Substitutions in a nanobody designed against a Shimia flagellar protein

Target, a flagellar protein from Shimia: MFQPMVIGTGLTAWSLLKQTMDTQTAAFEASPELVSDTEYFAANIGNVETAEDLVSDYRLLKVALSAYGLEEDLHNNFFVQQILEQGTEADDALANKLADTRYVEFSKAFGFGNPRGSNTSDTSFVNDVVGLYNERSFEAAVGLQDESLRLALNAERELAKIASDDMSEDAMWFTVLGSEPLRQVFETALGLPDSFATLDIDKQVDELRKRMEGFMGDSNISQFADSENLETLNQRFLLMSQMETFQIQSSGQIALTLLQY

Starting nanobody (numbered sequentially, not by an antibody scheme): EVQLVESGGGLVQPGGSLTLSCAASGFIKNINMRAWYRQAPGKKRELVAGIRSSGSTIYMDSVKGRFTISRDNAKNSVYLQMNSLRAEDTAVYYCATFYPNPDDPEGPGLELWGQGTLVTVSS

The predicted pose of the binder on its target:
Amino acid sequence: MFQPMVIGTGLTAWSLLKQTMDTQTAAFEASPELVSDTEYFAANIGNVETAEDLVSDYRLLKVALSAYGLEEDLHNNFFVQQILEQGTEADDALANKLADTRYVEFSKAFGFGNPRGSNTSDTSFVNDVVGLYNERSFEAAVGLQDESLRLALNAERELAKIASDDMSEDAMWFTVLGSEPLRQVFETALGLPDSFATLDIDKQVDELRKRMEGFMGDSNISQFADSENLETLNQRFLLMSQMETFQIQSSGQIALTLLQY
Amino acid sequence: EVQLVESGGGLVQPGGSLTLSCAASGFIKNINMRAWYRQAPGKKRELVAGIRSSGSTIYMDSVKGRFTISRDNAKNSVYLQMNSLRAEDTAVYYCATFYPNPDDPEGPGLELWGQGTLVTVSS
Repeated sequence: MFQPMVIGTGLTAWSLLKQTMDTQTAAFEASPELVSDTEYFAANIGNVETAEDLVSDYRLLKVALSAYGLEEDLHNNFFVQQILEQGTEADDALANKLADTRYVEFSKAFGFGNPRGSNTSDTSFVNDVVGLYNERSFEAAVGLQDESLRLALNAERELAKIASDDMSEDAMWFTVLGSEPLRQVFETALGLPDSFATLDIDKQVDELRKRMEGFMGDSNISQFADSENLETLNQRFLLMSQMETFQIQSSGQIALTLLQY
Repeated sequence: EVQLVESGGGLVQPGGSLTLSCAASGFIKNINMRAWYRQAPGKKRELVAGIRSSGSTIYMDSVKGRFTISRDNAKNSVYLQMNSLRAEDTAVYYCATFYPNPDDPEGPGLELWGQGTLVTVSS
């Protein structure tokens, strides 16, 4: 499989990745394995009528889950089938009980458990899934080498989309907090401790807005519709991620030095 | 044959606590997720909590903050700490393990279920 080229760490690796992005993504998406997956999906997804049909075909399921960033669930067939079958409209549907909004997005997109039925015969939907699969597969391949770079790439796509949507600023913040990848970017960039997520959601938004005001001079998510503001956030995130790694290594190095004496 | 064996169920008063344990009798390669499900009488089996190989967790909203899933990979075990128990938590609790088929890693995943342990929350 063609692998993305990640050279260095932190901000240096990010800069090189961005400079080579078009070339690297074109080569990655043309790889025989990725083309085989997307061609199989496009040729066969129209025959899928139920959630059971989807979860029973590993190649279709791989594309479907990966397109929504849910590749960790690829072998969790029972769980994924329940997400899809219960749909997104019933109050007690499994997807609606989870804080991670990707499961609602995934189940709603395929439509198996909803009154309008599945979208698997809709060519526009199929093309959208293939596009998402290609983008997220590249991001995942980058993340195998450096997870912080994957989170930064995800933020470029997902945060820009949230910032451009027609919703209130409070709704934008709640949407960000419902995305584990975006939550991690903001928590790291703003120096929040692991215990932060245990606060009431309203208190979490209040604290995030306060720290964003201090960092960017603007507490609104809508500012990230501007790519320069998004890049500022990503660079802060990557710097803070690198500093956390350095602190761990420095502590271990001090311990090794002491043991030698 | 690898088996999952649950323990720790029983009768408890509302507001009480229990710890469920699940041990695998042998090695399972490349475990993707370990989970606790429950089934109340006349209801379908539903997810309670899961923990992935990455360490990330899933909780149902109705148990979040009251239940905690954890694991000990060295002992092939997964645990469910249940606090502030309510009558509606009464169910048979099942341990489940989800993993790739070792003979077909690019095929459908496999699942292994325990026989269940009864938790009754009653005055």

All structures and outcomes below were computed from predicted models of the binding interface, and none was measured.

1. The I58→H mutant was predicted to bind much more weakly than the starting design, which remained the incumbent. In CDR2, I58 had rested against target F79. Histidine instead touched and hydrogen-bonded to target Y103. Binder R52 also came near the like-charged target R102, and the backbone of binder R45 lost its hydrogen bond to target Q82. The new polar contact apparently could not repay these changes and the loss of nonpolar packing.

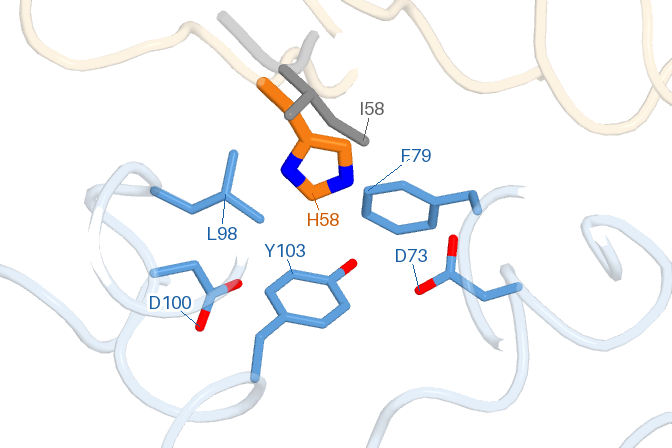
Binder I58→H, with the old side chain in gray, the new one in orange, and target D73, F79, L98, D100 and Y103 in blue. Dashes in these pictures mark polar contacts in a single prediction; the description keeps to bonds found in a majority of the models.

2. What E106→I did to predicted binding was weaken it, and the incumbent stood. Both side chains at this CDR3 position lay against target Y58, so the contacts did not explain the difference.

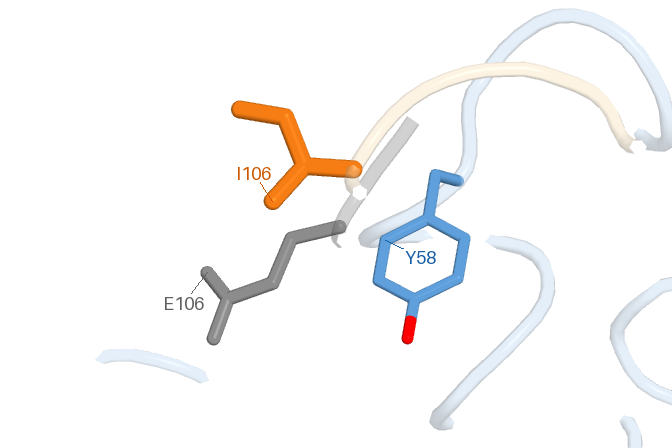
Binder E106→I beside target Y58.

3. Carrying S54→N and G109→S, the binder was expected to attach less firmly, and neither substitution was kept. In CDR2, N54 preserved the hydrogen bond to target E72. In CDR3, S109 retained the backbone bond to target N77 and added a bond to the backbone of target H75, while binder P108 gained contact with N77. However, binder N32 and F98 lost their hold on target N76, and binder R45 lost its bond to target Q82. These losses may have outweighed the gains, although neither substitution could be blamed alone.

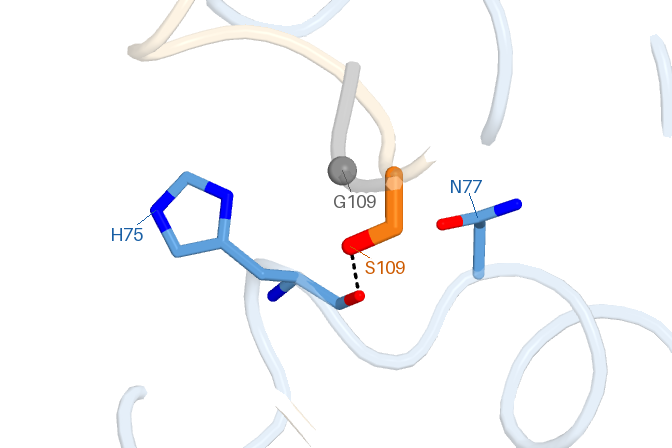
Binder G109→S with target H75 and N77.

4. Introducing S54→D and E106→D gave much looser predicted binding, and the pair was discarded. The model could not place this binder reliably, so its contacts were unknown. S54 had hydrogen-bonded to target E72, which an aspartate might repel, and shortening E106 might have withdrawn it from target Y58. The two possibilities were not separated.

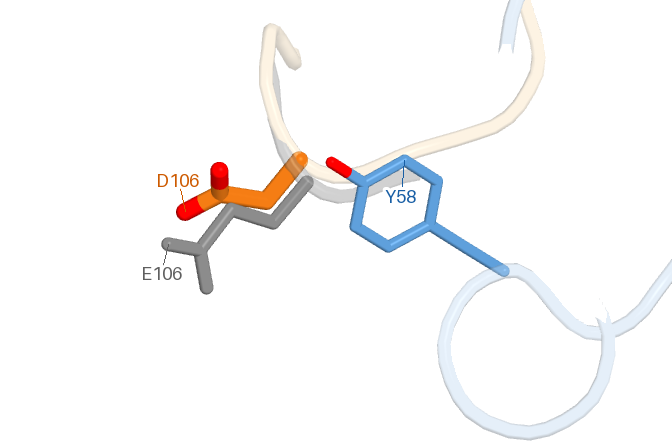
Binder E106→D with target Y58.

5. In the modelled complex, R52→Y was an affinity-enhancing change, and this design became the incumbent. The CDR2 arginine had leaned on target E72, formed a salt bridge with target D73 and hydrogen-bonded to target Y103. Tyrosine preserved the E72 and Y103 interactions and replaced the salt bridge with packing and a hydrogen bond to D73. This acidic loop thus seemed not to require a positive charge here, perhaps because a rigid ring tipped with a hydroxyl supplied both contact surface and a polar partner.

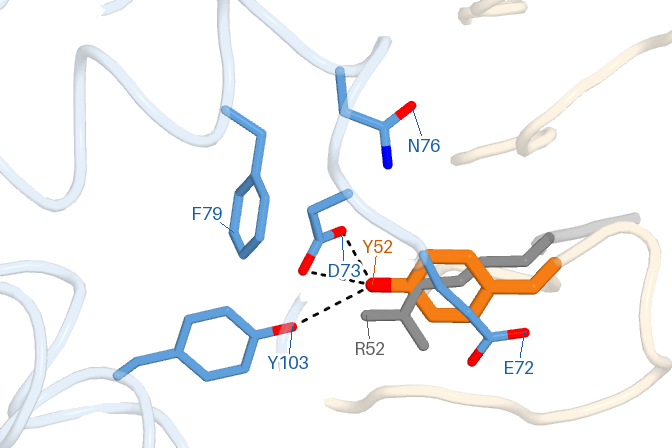
Binder R52→Y among target E72, D73, N76, F79 and Y103.

6. In the model, P100→A appeared to leave the binder no better or worse at binding, and the Y52 incumbent was retained. Alanine touched target H75 as proline had, suggesting that this CDR3 contact did not depend on the proline ring.

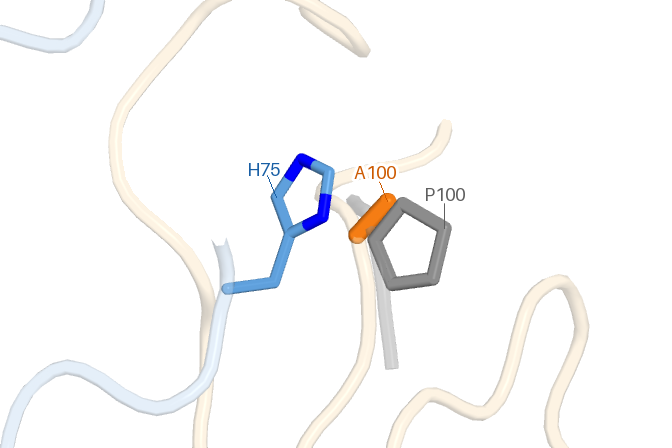
Binder P100→A next to target H75.

7. In the Y52→F and F98→W mutant, predicted binding was greatly diminished, and both substitutions were dropped. No dependable arrangement of the complex emerged. Phenylalanine lacked the hydroxyl with which Y52 could bond to target D73 and Y103, while tryptophan may have been too bulky where F98, in CDR3, had met target N76. Either or both could have been responsible.

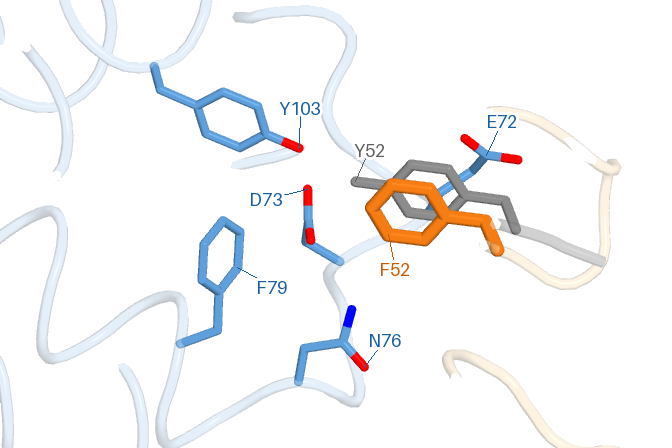
Binder Y52→F among target E72, D73, N76, F79 and Y103.

8. The effect of Y59→R and G109→A on computed binding was to weaken it sharply, leaving the incumbent in place. In CDR2, Y59 had only grazed target L98 and A99, and arginine grazed L98 alone. A109 gained contact with target H75 but lost the backbone hydrogen bond that glycine had made to target N77. That loss was a plausible contributor, although serine had kept the bond in design 3, which also fell behind, and position 109 was never changed alone.

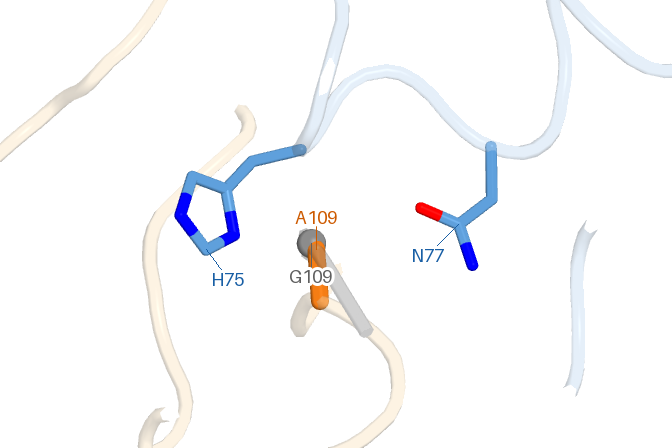
Binder G109→A with target H75 and N77.

9. Carrying F98→I and L110→Q, the binder was predicted to attach with about equal firmness, and these CDR3 substitutions were not adopted. I98 reached target H75 as well as N76, whereas Q110 gave up leucine's faint contact with H75. The backbone of binder G107 gained a hydrogen bond to H75, and binder E111 settled against target F78 and bonded to its backbone. Meanwhile, target N76 lost its bond with binder N32 and its contact with binder M33. Gains and losses seemingly cancelled.

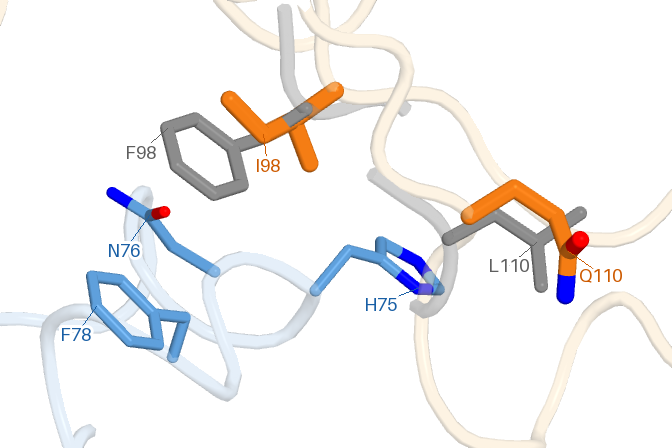
Binder F98→I and L110→Q with target H75, N76 and F78.

10. When M33→T was introduced, much looser binding was predicted, and methionine was kept. This CDR1 residue had lain against target N76, but the variant could not be positioned with any certainty. A short, branched, polar threonine probably could not fill the space occupied by the long, flexible methionine.

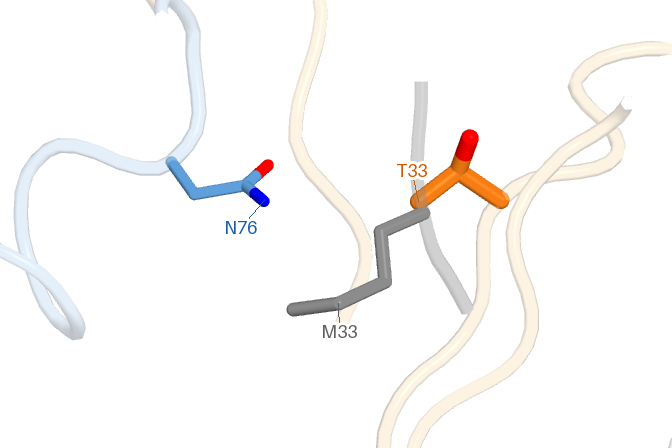
Binder M33→T near target N76, with the variant superimposed on the earlier design's pose.

11. For the modelled complex, Y59→D was an affinity-neutral change and was not carried forward. Tyrosine had skimmed target L98 and A99, and aspartate skimmed only L98. The side chain probably lay too far toward the rim for its size or negative charge to matter much.

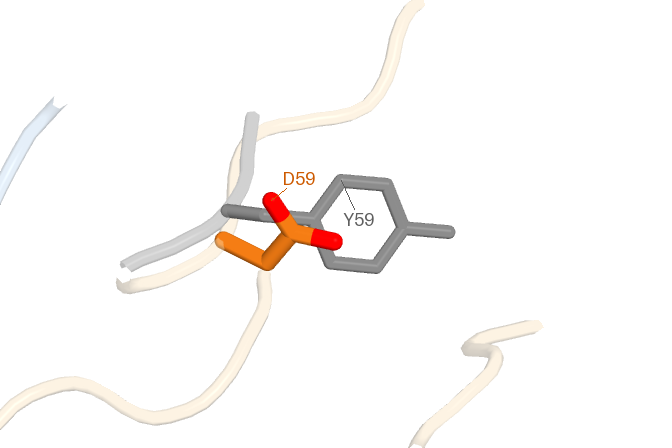
Binder Y59→D, with no target residue near enough to be drawn.

12. In the model, Y52→V and F98→L appeared to leave the binder far worse at binding, and the incumbent stayed. The predicted placement was too uncertain for contacts to be assigned. Valine had neither the reach nor the hydroxyl of Y52 for target D73 and Y103, and leucine removed the ring beside target N76. Since design 9 had tolerated an aliphatic residue at 98, position 52 was the likelier cause, although this was not isolated.

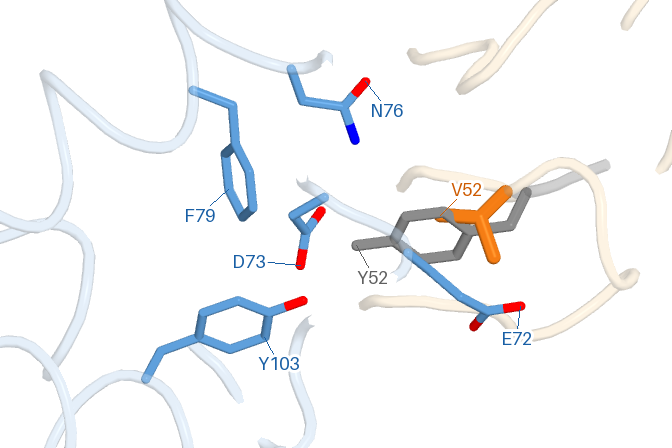
Binder Y52→V among target E72, D73, N76, F79 and Y103.

13. In the I31→V and F98→Y mutant, predicted binding was enhanced, and both substitutions joined Y52 in a new incumbent. Neither isoleucine nor valine at CDR1 position 31 made a lasting contact with the target. Y98 kept the contact with target N76, added one with target F78 and hydrogen-bonded to the backbone of target F79. Binder P108 also regained its starting contact with target S56. The contacts pointed to the tyrosine, whose hydroxyl could satisfy a backbone group beside aromatic side chains, but an indirect contribution from V31 was not excluded.

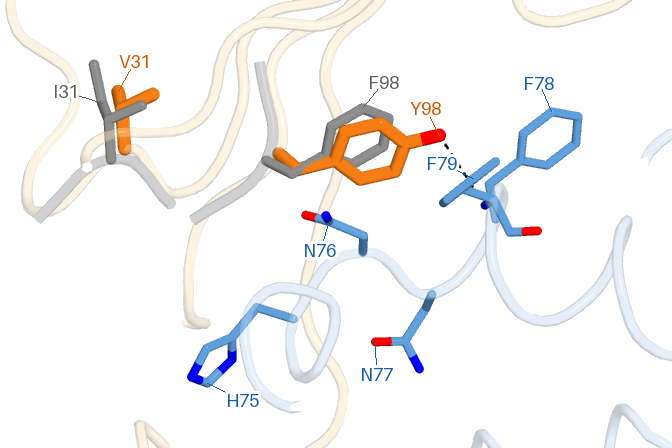
Binder F98→Y and I31→V with target H75, N76, N77, F78 and F79.

14. What Y59→M did to predicted binding was leave it about as it was, so tyrosine was retained. In place of glancing contacts with target L98 and A99, M59 formed a hydrogen bond between its backbone and that of A99. This bond brought no evident benefit, and the side chain again seemed to matter little.

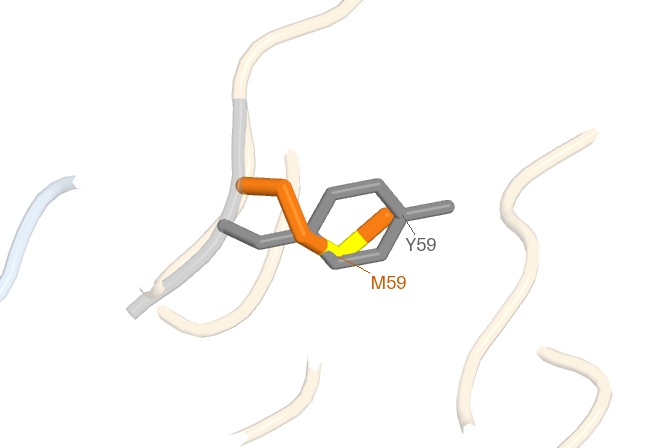
Binder Y59→M, with no target residue close enough to be shown.

The best design overall was design 13, which carried I31→V, R52→Y and F98→Y. It was predicted to bind far better than the starting nanobody, and its interface was modelled with confidence.

Final sequence: EVQLVESGGGLVQPGGSLTLSCAASGFIKNVNMRAWYRQAPGKKRELVAGIYSSGSTIYMDSVKGRFTISRDNAKNSVYLQMNSLRAEDTAVYYCATYYPNPDDPEGPGLELWGQGTLVTVSS

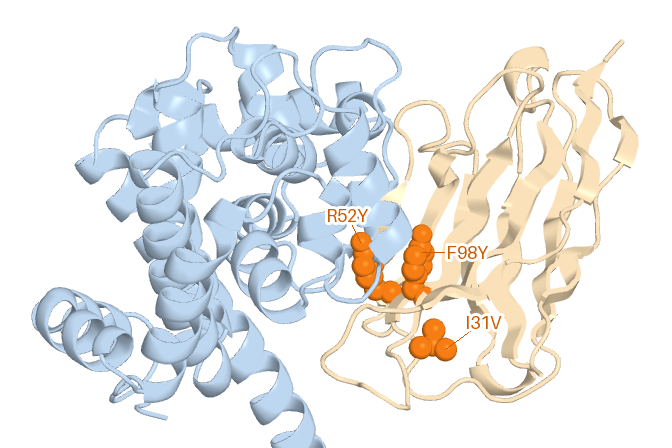
The final complex, with the target in pale blue, the binder in pale orange and the side chains that differ from the start as orange spheres.

The predictions favored side chains that combined packing with hydrogen bonding along the target stretch from E72 to F79. Tyrosine did this at binder position 52, against target E72, D73 and Y103, and apparently at position 98, against target N76, F78 and the F79 backbone. Nonpolar residues were preferred at binder M33, on target N76, and binder I58, on target F79, L98 and Y103. Glutamate was favored at binder 106, beside target Y58, and the best design kept the small S54 and G109, bonded to target E72 and N77, respectively.

The framework supplied further contacts that were never varied. Binder Y37, W113 and L47 covered target F78 and F79, binder E46, M60 and D61 engaged target K97, and the binder R45 backbone bonded to target Q82. Binder positions 59 and 100 tolerated the single substitutions tried, without gain. The predictions disfavored histidine at 58, threonine at 33 and isoleucine at 106. On the weaker evidence of paired substitutions, they also argued against removing the hydroxyl at 52, placing an acid at 54 or enlarging G109.